A binder for this site on the Mor transcription activator family protein from Spartinivicinus faces a mixed chemical problem. Nonpolar side chains, which favor burial, lie beside backbone groups and basic residues, which need polar partners once they lose their water.

Target sequence: MSIMNELTETIGEQAAIKLGQCLGGARLYIPRVIGKGHLITLAVGHEAANKIAARLSGQTIHFPTKNEFKELRNQLIRKEYINTKPSTGVSRADLVALKYALSRRQVFNIIGCRGRKIKISTSN

Starting minibinder, 69 residues: SSDDDDDDDRIFAAFFPLAERHLKVDKAKLRELAKRADTDPQAREDYERLRDAVRDFEEWLERRRAENS

Predicted complex (target, then binder):
């Protein structure tokens, strides 16, 4: 099992993305107790940090690279955009952008569509 | 994407002082473990593990800072 899969199972994909934003590519020893002032707590919050300690303590973790976390984020964005139903007054792009703290333009860049279809056929 | 790069720089700038504090705390912990490492096998193991992690973290932090300079 990859460390990315271990992290997402332990703290969830959203917290894992935050962890990667702060600590992507770093190598950290995981203590038995991750205190309130620890880097991991500061990155993902106390609840998620406690879960990391419970599952991964006593190990040195080499976190996936920043780009690997960005690819995870982008995969989730593409999946959620496809699976989000349009609703009156709120676009799919806005819902996904809000969830991932990105601009609407960034979301469109990630999914490869700015008014174009998202399918195997190219738009034009 | 320059927007992703701008976000990375902002996040790192906010996180960097916390990372420096973390490094200082771990270096102090290494000094304390070193005092016991010759006589306590658990302290020896903890020392070696933390030493390697601190070295790797410091190298990562230096690379990240250089990318921002």
């Amino acid at each position: 099992m990859s460390i990315m899969n271990e992290l997402t199972e332990t703290i969830g994909e959203q917290a894992a993305i935050k962890l990667g934003q702060c600590l992507g590519g770093a190598r950290l020893y995981i203590p038995r107790v991750i205190g309130k002032g620890h880097l991991i707590t500061l990155a993902v919050g106390h609840e998620a940090a406690n879960k990391i300690a419970a599952r991964l303590s006593g190990q040195t973790i080499h976190f996936p690279t920043k780009n690997e976390f960005k690819e995870l984020r982008n995969q989730l964005i593409r999946k959620e955009y496809i699976n989000t139903k349009p609703s009156t007054g709120v676009s799919r792009a806005d819902l996904v952008a809000l969830k991932y703290a990105l601009s609407r333009r960034q979301v469109f860049n990630i999914i490869g569509c700015r008014g174009r279809k998202i399918k195997i056929s190219t738009s034009n | 994407s320059s927007d992703d790069d701008d976000d990375d720089d902002r996040i790192f700038a906010a996180f960097f002082p916390l990372a420096e504090r973390h490094l200082k705390v771990d270096k102090a912990k290494l000094r304390e473990l070193a005092k016991r490492a010759d006589t306590d096998p658990q302290a020896r193991e903890d020392y070696e593990r933390l030493r390697d992690a601190v070295r790797d973290f410091e190298e990562w932090l230096e690379r990240r800072r250089a990318e921002n300079s």

Every structure here was predicted, and every outcome was inferred from those models rather than measured. Each candidate was made from the best design so far and compared with it. Replacements always refer to the binder.

## Candidate 1: W60V

Trp60, in the binder's second helix, had no assignable contacts because the starting design lacked a reliable pose. Exchanging its large ring for valine was predicted to destabilize the complex. The pose stayed uncertain, leaving the loss unexplained.

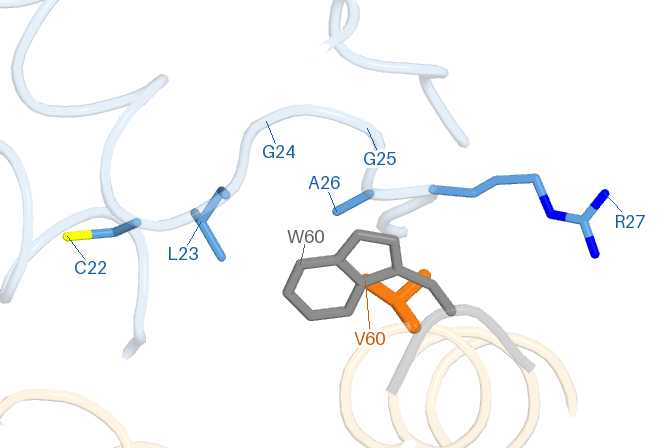
W60V near target Leu23 and Ala26, with the old side chain gray, the new one orange and target residues blue. These views use one predicted model apiece and draw its polar contacts as dashes; the description keeps to bonds found in a majority of the models.

## Candidate 2: A53V

Ala53, also in helix 2 and without known partners, became the bulkier valine. The score was essentially unchanged. No dependable placement emerged, and alanine stayed.

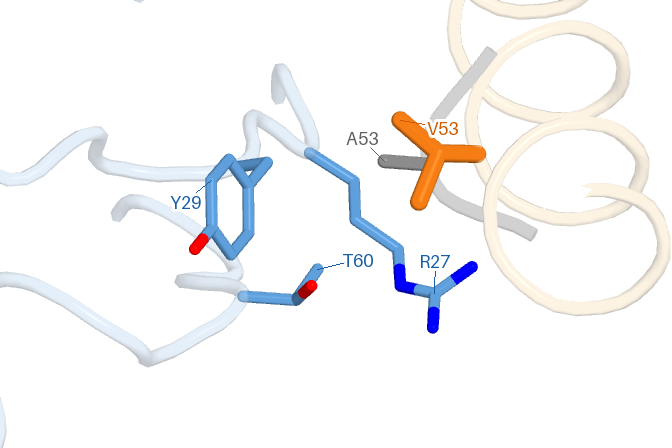
A53V with target Arg27, Tyr29 and Thr60.

## Candidate 3: D8E

This replacement lengthened Asp8, in the still unplaced first helix, while preserving its charge. The candidate performed about as the start had in silico. Its contacts remained unknown, and it was set aside.

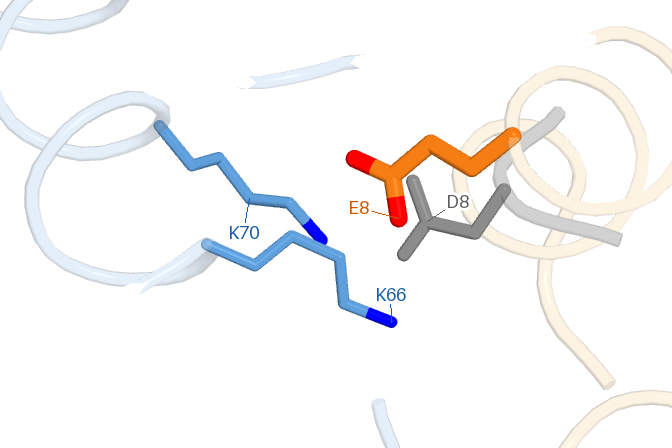
D8E with target Lys66 and Lys70.

## Candidate 4: D4Q

Asp4, early in helix 1 and likewise without defined contacts, became neutral glutamine. This made little difference by the score. The binder still had no settled position, and aspartate was retained.

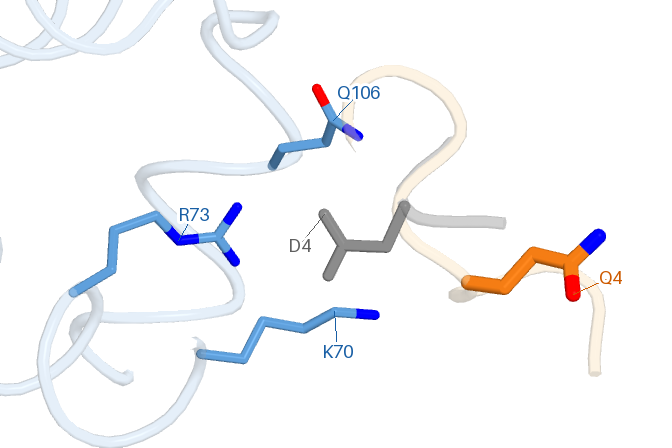
D4Q with target Lys70, Arg73 and Gln106.

## Candidate 5: D56S and W60L

Helix 2 gave up the charge of Asp56 and the ring of Trp60, neither with established partners. The pair underperformed in silico. With two replacements and no trustworthy pose, the cause could not be assigned.

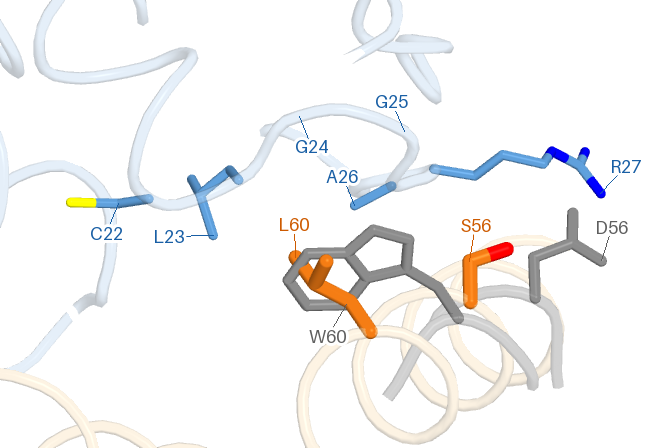
D56S and W60L with target Cys22 through Arg27.

## Candidate 6: L18I

Leu18 in helix 1, its contacts undetermined, became isoleucine, which branches closer to the backbone. The modelled interface improved greatly, and L18I was carried forward. A credible pose appeared, with Ile18 against target Leu39 and Leu42. The new shape may have fitted this nonpolar patch better.

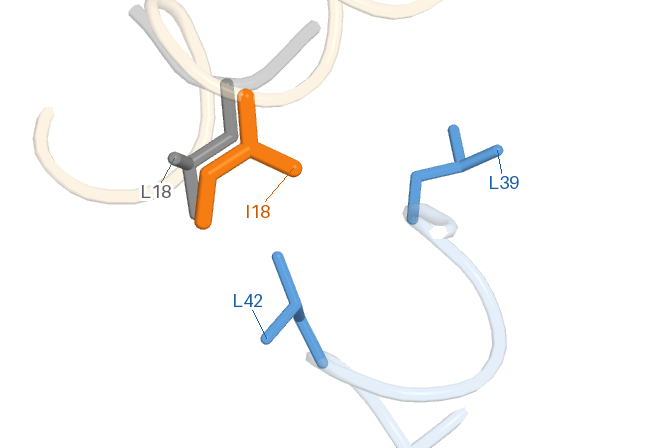
L18I with target Leu39 and Leu42.

## Candidate 7: F57M

Phe57 in helix 2 rested against target Ala26, Leu28 and Leu39. Its replacement by methionine was inferior by the score. Met57 kept only target Leu39, and binder Ile18 lost both leucine contacts. New hydrogen bonds from binder His22 and Arg63 to the target backbone apparently did not repay the lost packing.

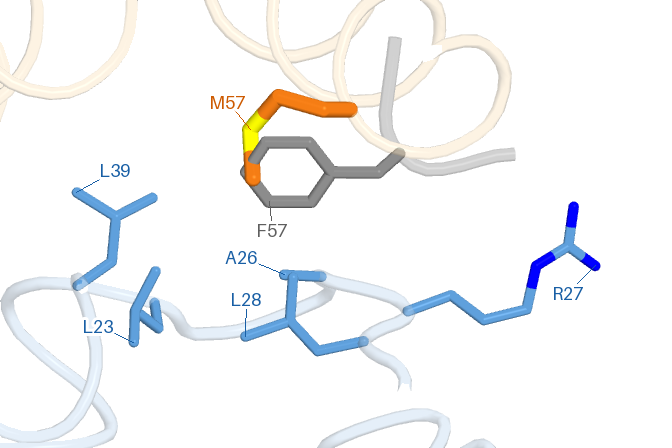
F57M with target Ala26, Leu28 and Leu39.

## Candidate 8: W60L

Trp60 now lay across target Leu23, Gly25 and Ala26 and hydrogen-bonded to the backbone of Gly24. Leucine was predicted to destabilize the complex severely. The pose became unreliable, suggesting that this arrangement depended on the broad indole ring or its NH donor.

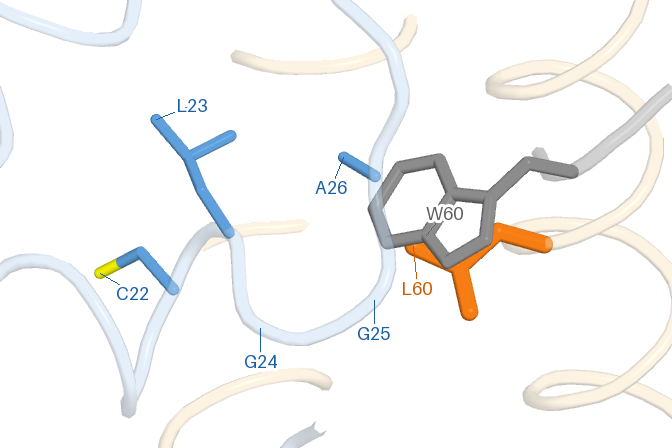
W60L with target Leu23, Gly24, Gly25 and Ala26.

## Candidate 9: A53S

Ala53 only grazed target Arg27, Tyr29 and Thr60. With serine there, the candidate outperformed the best design so far in silico and took its place. Ser53 hydrogen-bonded to the backbone of target Tyr29, plausibly giving that strand a polar partner that a methyl group could not supply.

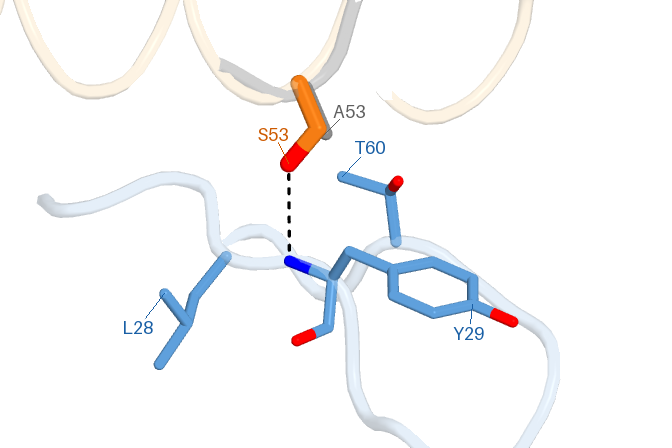
A53S with target Leu28, Tyr29 and Thr60.

## Candidate 10: D4T and H22S

In helix 1, Asp4 touched target Lys70 and formed a salt bridge with Arg73, while binder His22 met target Leu28, His38 and Leu39. With both replaced, the modelled interface deteriorated sharply. No reliable pose survived. Lost charge pairing, lost ring packing or both could have been responsible.

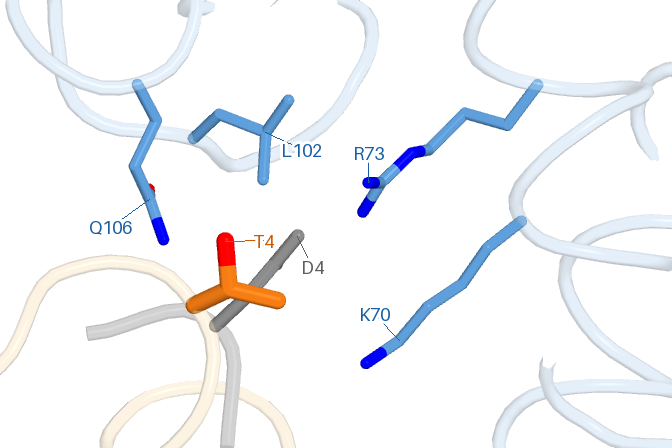
D4T with target Lys70, Arg73 and Gln106.

## Candidate 11: I11M

Ile11 in helix 1 leaned on target Gln21. The longer, more flexible methionine proved inferior by the score. It touched the same glutamine, so the contacts did not explain the decline.

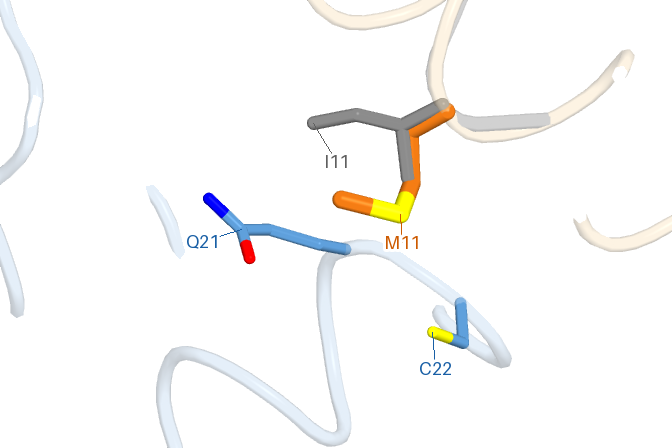
I11M with target Gln21 and Cys22.

## Candidate 12: F15L

Phe15 in helix 1 nestled among target Cys22, Leu23, Leu39 and Ala43. Leucine underperformed by a wide margin in silico. It reached only target Cys22, and losses elsewhere included binder Ser53's hydrogen bond and binder Asp5's salt bridge to target Lys70. The larger ring probably braced the interface by spanning two target helices.

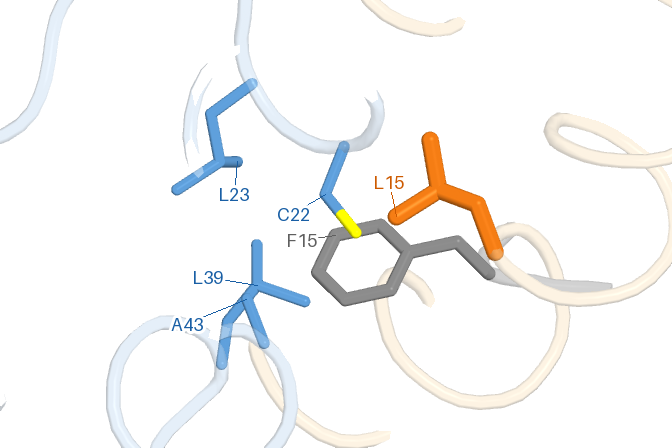
F15L with target Cys22, Leu23, Leu39 and Ala43.

## Candidate 13: S53V and R64Y

In helix 2, Ser53 bonded to the backbone of target Tyr29, and binder Arg64 sat near the similarly charged target Lys66. Together, the replacements were predicted to destabilize the complex greatly. The binder could no longer be placed reliably. Losing the serine hydroxyl may have outweighed any relief of repulsion, though the new tyrosine could also have contributed.

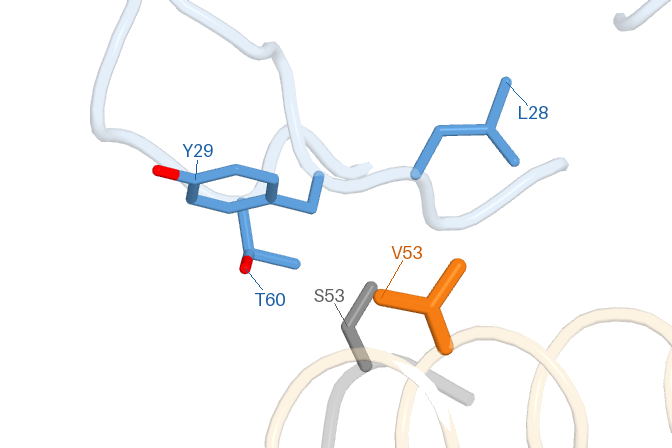
S53V with target Leu28, Tyr29 and Thr60.

## Candidate 14: R49D and W60L

Arg49 in helix 2 touched target Tyr29, while binder Trp60 covered the target stretch from Leu23 to Ala26. The double replacement was far superior by the score, and both changes were kept.

The pose shifted. Asp49 contacted target Tyr29, Pro31 and Arg32, hydrogen-bonding to the tyrosine and the arginine's backbone. Binder Leu60 settled against target Ala26 and Leu28. In helix 1, Phe12 gained target Leu39, and Phe15 exchanged target Leu23 for Leu42.

W60L had been harmful alone, so the acid near target Arg32 may have favored an arrangement in which leucine fitted. R49D was never tested separately, however, and the gain belonged to the pair.

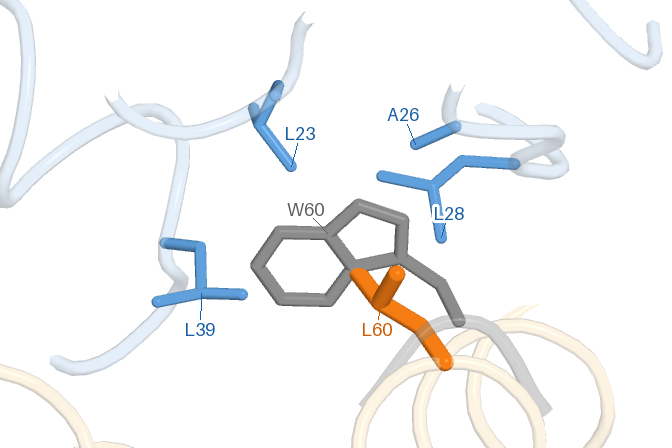
W60L with target Leu23, Ala26, Leu28 and Leu39, the old binder laid onto the new pose.

## Candidate 15: D52S

Asp52 in helix 2 lay against target Tyr29. Serine left the modelled interface about as good as before and was not adopted. It preserved the tyrosine contact, suggesting that charge mattered little here.

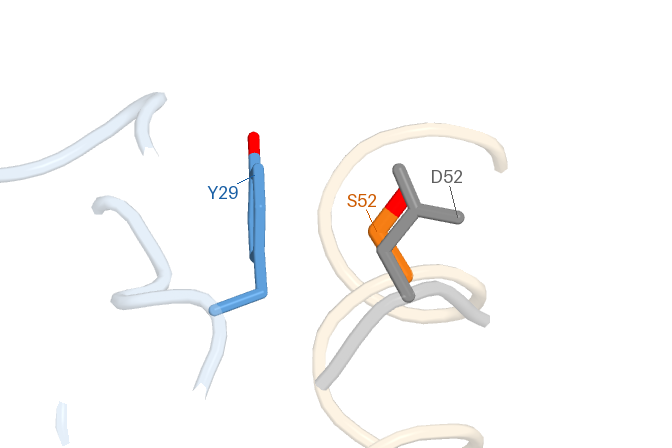
D52S with target Tyr29.

## Candidate 16: F57M

In the shifted pose, Phe57 touched target His38 and Leu39. Methionine was predicted to stabilize the complex and joined the best design so far. It held both contacts and added target Leu28. The same replacement had shed contacts in candidate 7, so the value of its flexible chain seemingly depended on the pose.

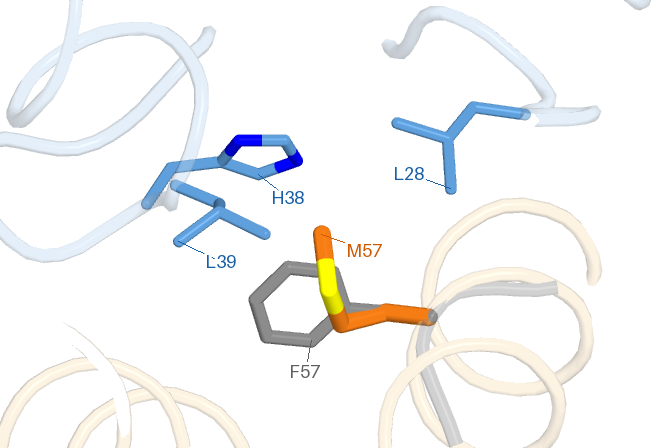
F57M with target Leu28, His38 and Leu39.

## Candidate 17: D49Q

Asp49 engaged target Tyr29, Pro31 and Arg32, with two hydrogen bonds and now a salt bridge to the arginine. Glutamine underperformed badly in silico. The pose became uncertain, probably because a longer, neutral amide could not reproduce that compact, charged network.

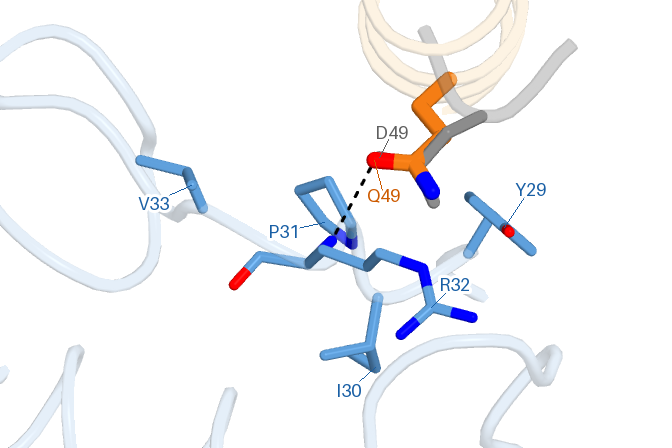
D49Q with target Tyr29, Pro31 and Arg32.

## The resulting design and the site's preferences

Candidate 16 was the best overall, carrying L18I, R49D, A53S, F57M and W60L. It was far superior to the start by the score, and its interface was predicted with confidence.

Final sequence: SSDDDDDDDRIFAAFFPIAERHLKVDKAKLRELAKRADTDPQAREDYEDLRDSVRDMEELLERRRAENS

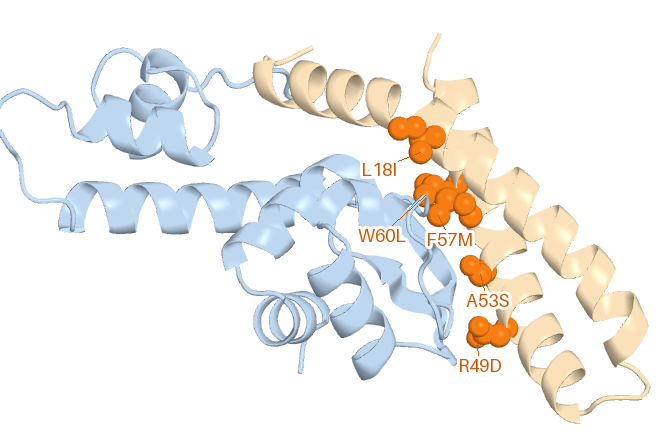
The final complex, with the target pale blue, the binder pale orange and side chains that differ from the start as orange spheres.

The predictions favored a nonpolar center with closely matched shapes. On binder helix 1, that meant aromatic Phe15 and branched Ile18 at the patch around target Leu39 and Leu42, with Ile11 against target Gln21. On helix 2, Met57 and Leu60 covered target Leu28, but were favored only in the shifted pose with Asp49. The earlier pose preferred aromatic rings at both positions.

Around that center, the models favored a short acid at binder position 49, facing target Tyr29 and Arg32, and a small polar serine at 53, which ended up against target Pro31 without its earlier hydrogen bond. Binder Asp4, Asp5 and Asp8 met the target's basic cluster of Lys66, Lys70 and Arg73, and helix 2 acids paired with target Arg27 and Arg32, although most of these salt bridges were not tested singly.

The predictions argued against shrinking Phe15, exchanging Asp49 for a neutral amide, or giving up Asp4 with His22 or Ser53 with Arg64. They also suggested that a replacement rejected in one pose deserves another test when the pose changes.